# Minibinder mutations against a Myxococcales L-dopachrome isomerase

The target is L-dopachrome isomerase from a Myxococcales bacterium.

Target sequence: MPWIALESNSSLAPGMSEHEFLEQLTERVAQALGKPEPIVMARCSLGASMRFRSSEEPCACFDVRGIGEPSGSQLATLCASLCELAKESLGVQGDRCFVVYTSVPRDHWGLDSKLLG

Starting minibinder: SPRILRLLKEFARLLGKFAHKSEPFARYKREVKRMVRNGVSAEEGYRIMSETWAYAKGYYKKHLRPLPESQPKRDMRHHLKVAGDLVVRAYAAS

All structures and effects on binding described here were computed, and none was measured in an experiment.

## Helix 4 beside the target's Leu116

In silico, the A92E mutant's affinity fell below that of the starting design. Ala92, in the binder's helix 4, had only grazed the target's Arg106 and Leu116, whereas the longer glutamate rested against Leu111 and Leu116. It formed no salt bridge with Arg106, so the added contact may have been outweighed by the cost of placing a charge beside leucines.

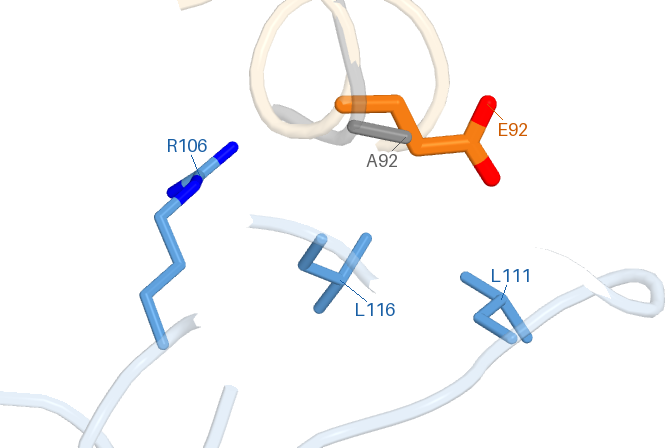
A92E near the target's Arg106, Leu111 and Leu116, with the old side chain in gray, the new one in orange and target residues in blue. These views use one predicted model apiece and draw its polar contacts as dashes; a bond that most other predictions lack is treated as absent in the text.

## Helix 3 and the target's glutamates

For the K61P mutant, predicted binding deteriorated sharply. Lys61, in the binder's helix 3, had formed a salt bridge with Glu27 on a target helix, and with proline the complex could not be modelled reliably. Proline cannot donate a backbone hydrogen bond, so it probably disturbed helix 3 as well as removing the charge.

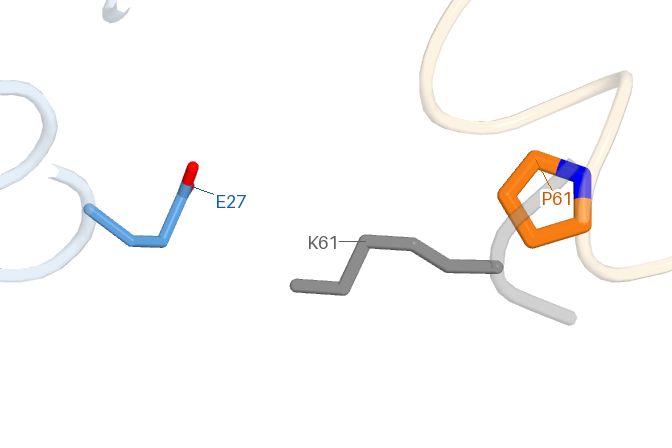
K61P and the target's Glu27.

According to the calculations, K61R appeared to compromise binding. Arginine kept the salt bridge that lysine had made with the target's Glu27, so the contacts did not explain the decline.

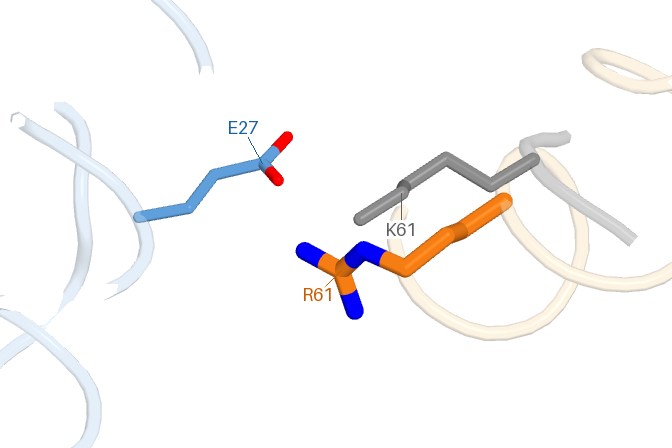
K61R and the target's Glu27.

The K57A mutant's computed affinity was on par with that of the working design, still the starting sequence. Lys57, a turn earlier in helix 3, had paired with the target's Glu23, while alanine made no lasting contact. The binder's Arg65 gained a salt bridge with Glu27, which may have compensated. The mutation was not kept.

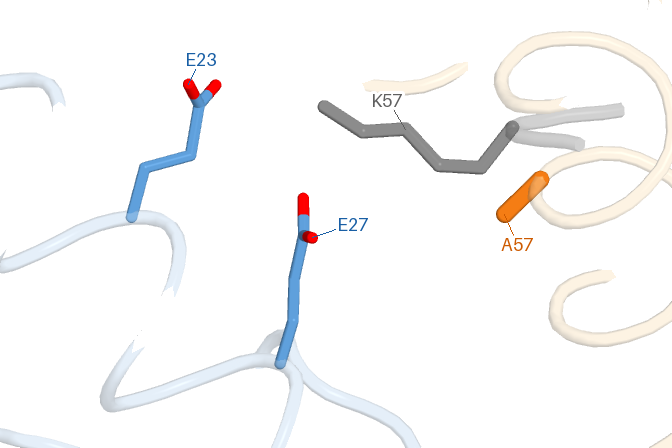
K57A with the target's Glu23 and Glu27.

## The nonpolar face of helix 4

With A92G, modelled binding weakened. Glycine lost alanine's light contact with the target's Arg106 and only brushed Leu116. Removing the methyl group also makes the backbone more flexible, which may have loosened this part of helix 4.

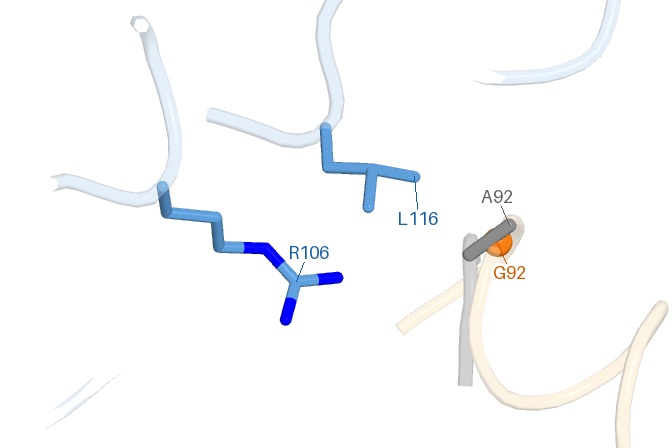
A92G with the target's Arg106 and Leu116.

In the predictions, V88Y appeared to damage binding severely. The binder's Val88 had sat against the target's Pro38 and Ile39, and the mutant yielded no dependable docked structure. A space suited to a compact, branched side chain was probably too tight for a tyrosine ring.

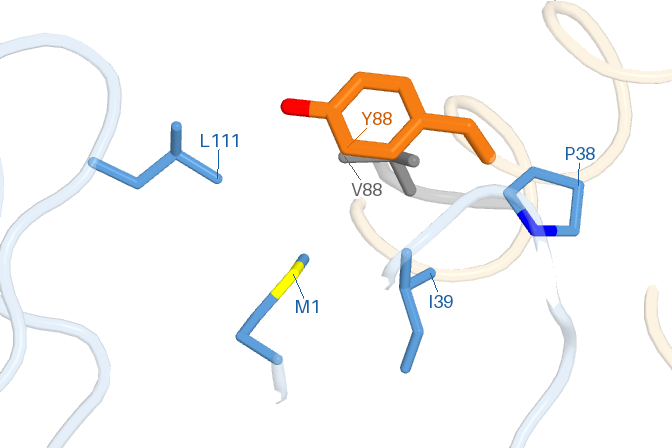
V88Y among the target's Met1, Pro38, Ile39 and Leu111.

## Around the target's Pro36

In silico, the Y46F mutant's affinity improved over that of the working design. Both the old and new rings at this helix 3 position lay against Pro36, in a target loop, so the contacts did not account for the gain. Aromatic rings pair well with proline, and dropping the hydroxyl may have suited these nonpolar surroundings. The Y46F mutant became the working design.

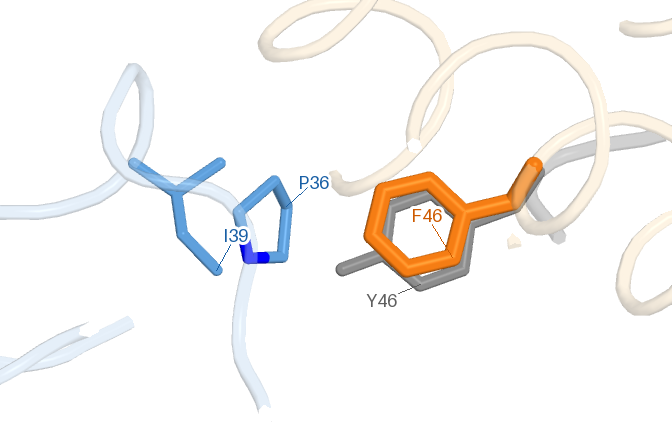
Y46F with the target's Pro36 and Ile39.

For the V87Y mutant, predicted binding was far weaker than for the new working design. Val87, in the binder's helix 4, had touched the target's Pro36, and tyrosine reached Pro38 as well. The binder's Tyr91 gained a hydrogen bond to the target's Lys35, but Phe46 lost its contact with Pro36. The bulky ring seems to have made room for itself at the expense of the existing fit.

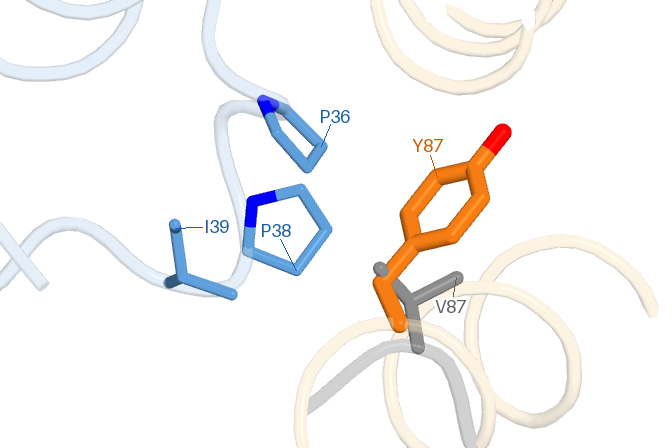
V87Y with the target's Pro36, Pro38 and Ile39.

## The charged stretch of helix 3

The calculations suggested that R65L impaired binding. Arg65, in the binder's helix 3, had formed a salt bridge with the target's Glu23. Leucine, shorter and uncharged, had no consistent partner on the target. The binder's Arg3, in helix 1, also lay near the target's Lys114 in this model, a potentially repulsive pairing.

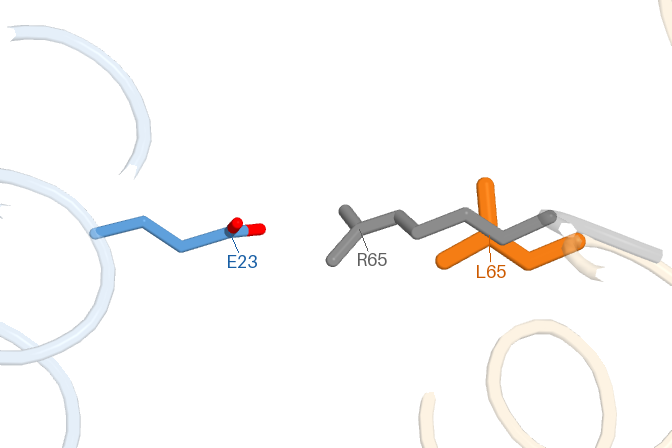
R65L and the target's Glu23.

The K61V mutant's computed affinity roughly matched that of the working design. Valine only skimmed the target's Glu27, with which Lys61 had paired. However, the binder's Lys57 switched its salt bridge from Glu23 to Glu27, and Arg65 also engaged Glu27. These neighbors apparently covered for the missing charge, though with no net gain, and Lys61 was retained.

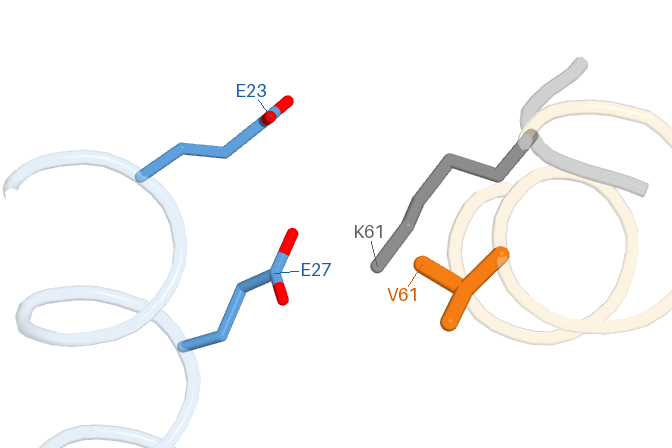
K61V with the target's Glu23 and Glu27.

## Helix 4 at the target's N-terminus

With Y91K, modelled binding dropped steeply. The binder's Tyr91 had nestled against the target's Met1, Ile39 and Ile67, hydrogen-bonding to the backbone of Met1 and, through its own backbone, to Arg106. No trustworthy pose emerged with lysine. A flexible, charged chain was probably a poor substitute for a ring that both covered nonpolar surface and presented a hydroxyl.

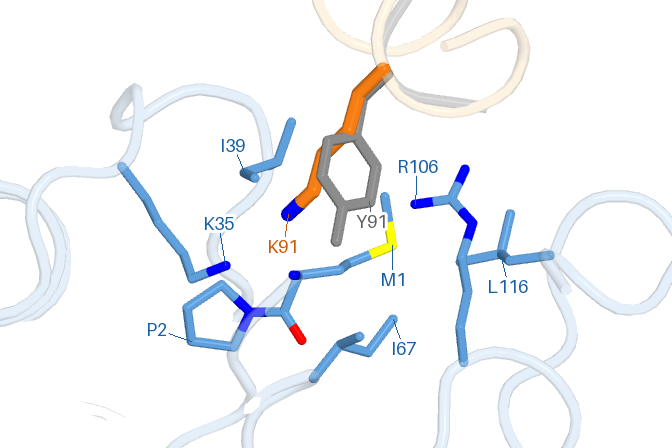
Y91K, with the mutant laid onto the earlier design's pose, among the target's Met1, Pro2, Lys35, Ile39, Ile67, Arg106 and Leu116.

## Helix 3 opposite Glu23 and Glu27

In the predictions, R65Q appeared to weaken binding. The binder lost Arg65's salt bridge with the target's Glu23, and glutamine found no stable contact in its place. Together with the leucine result, this suggested that polarity alone could not replace arginine's charge and reach.

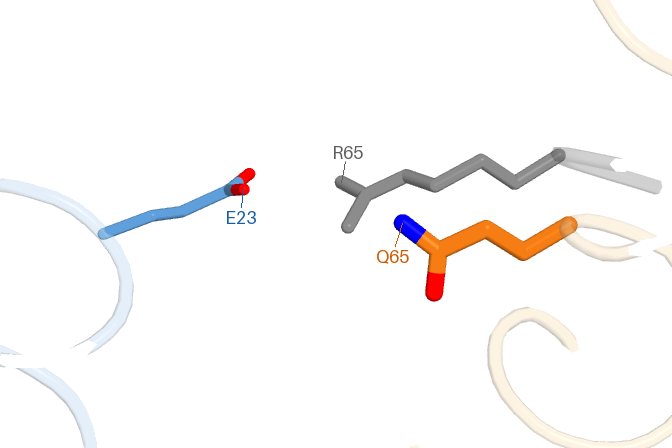
R65Q and the target's Glu23.

In silico, K61R, now made in the Y46F background, lowered affinity relative to the working design. This time arginine was only just in contact with the target's Glu27, where lysine had made a salt bridge. That loss was an incomplete explanation, since valine had been tolerated without the bridge and arginine had earlier fared worse even with it. The larger charged group may simply have fitted less well here.

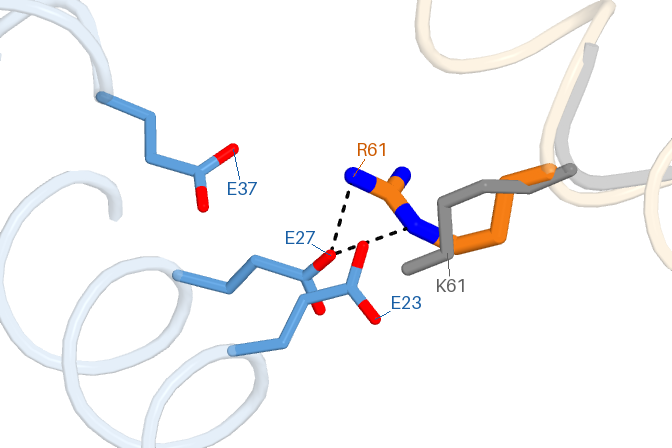
K61R with the target's Glu23, Glu27 and Glu37.

## Helix 3 against the Lys35–Pro36 loop

For the S50H mutant, predicted binding deteriorated markedly. Ser50, in the binder's helix 3, had sat against the target's Pro36, and histidine touched both Pro36 and Lys35. The broader contact did not help, perhaps because the ring crowded a spot where helix and loop came close together.

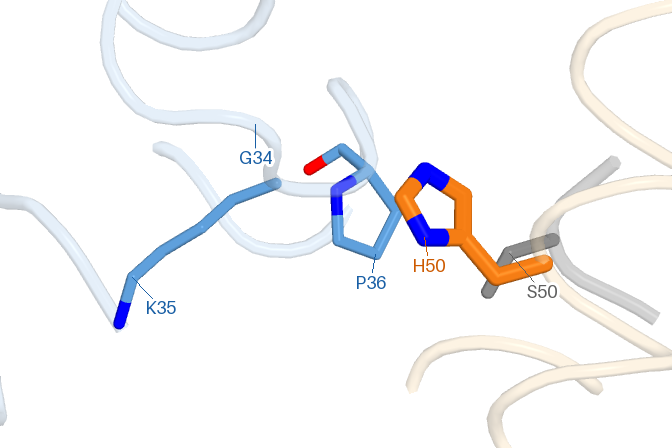
S50H with the target's Gly34, Lys35 and Pro36.

## Helix 3 opposite Glu23

According to the calculations, R65H appeared to reduce binding. Histidine, shorter than arginine and mostly neutral, did not keep the salt bridge with the target's Glu23 or settle against another target residue. The binder's Tyr91 picked up a contact with the target's Leu116, but this evidently did not cover the loss.

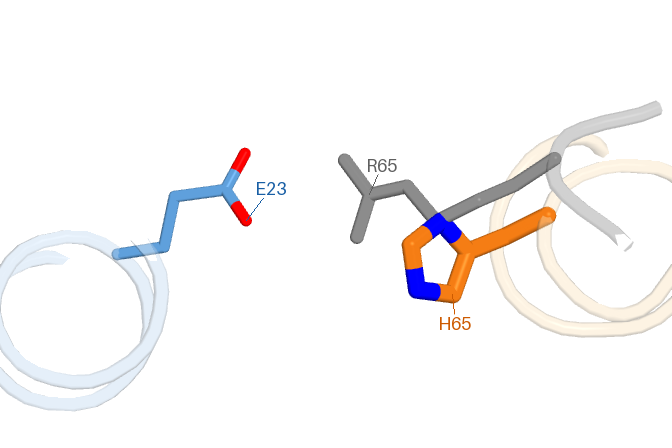
R65H and the target's Glu23.

## The end of helix 4

The A92D mutant's computed affinity fell far below that of the working design. Aspartate lost alanine's slight contacts with the target's Arg106 and Leu116, and the wider interface shifted. The binder's Ser50 and Val87 left the target's Pro36, and Lys57 let go of Glu23. Instead, Val88 and Tyr91 met Pro36, with Tyr91 also touching Lys35. Aspartate is charged and favors helices less than alanine does, and either property could have unsettled the pose.

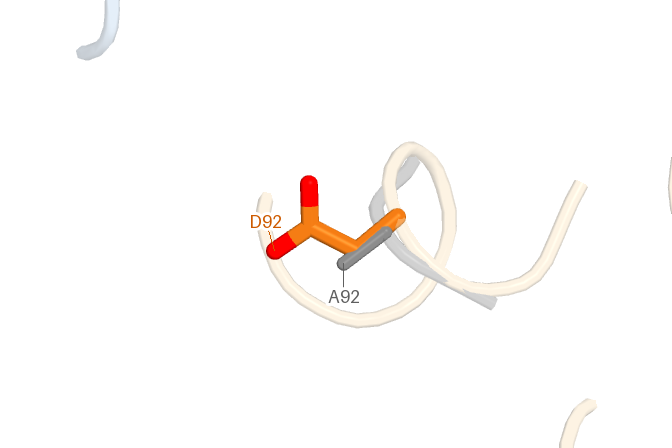
A92D, with the old binder laid onto the new pose and no target residue close enough to be drawn.

## Helix 3 beside Pro36

With S50T, modelled binding improved over that of the working design. Threonine stayed against the target's Pro36, as serine had, and the binder's Lys57 gained a salt bridge with Glu27. The added methyl group may have filled the space beside the proline without the crowding suspected for histidine. S50T was carried forward alongside Y46F.

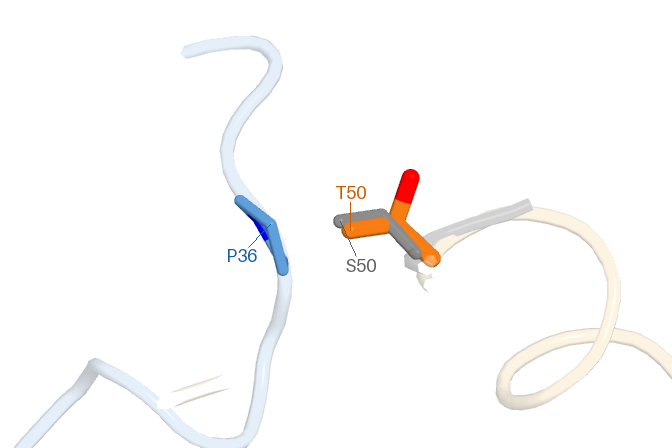
S50T and the target's Pro36.

## The resulting design

The best design overall carried Y46F and S50T. Its interface was modelled with confidence, and it was predicted to bind far better than the starting design.

Final sequence: SPRILRLLKEFARLLGKFAHKSEPFARYKREVKRMVRNGVSAEEGFRIMTETWAYAKGYYKKHLRPLPESQPKRDMRHHLKVAGDLVVRAYAAS

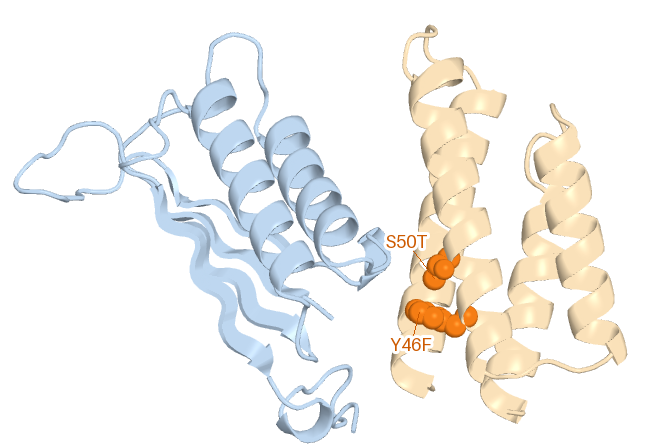
The whole final complex, with the target in pale blue, the binder in pale orange and the side chains that differ from the start as orange spheres.

## What the target wants from a binder

The predictions favored a close, largely nonpolar fit around the target's Pro36, Pro38 and Ile39. On the binder, that meant phenylalanine at 46, threonine at 50 and compact valines at 87 and 88. Trp53 also lay against the target's Glu37 and Pro38, but was never mutated. Both gains came from small adjustments beside Pro36, whereas introducing a ring at 50, 87 or 88 was heavily penalized.

Near the target's Met1, the models favored keeping the binder's Tyr91, with its nonpolar contacts and hydrogen bonds, although lysine was the only alternative tried. At 92, alanine was preferred to glycine and to both acidic residues.

Opposite the target's Glu23 and Glu27, the predictions favored positive charge on helix 3. Arg65 did better than leucine, glutamine or histidine. Lys57 and Lys61 could each be replaced singly, by alanine and valine respectively, apparently because neighbors compensated, but arginine and especially proline were disfavored at 61. Across the interface, additional contacts were no guarantee of stronger predicted binding, and the size and chemistry of each side chain seemed to matter more.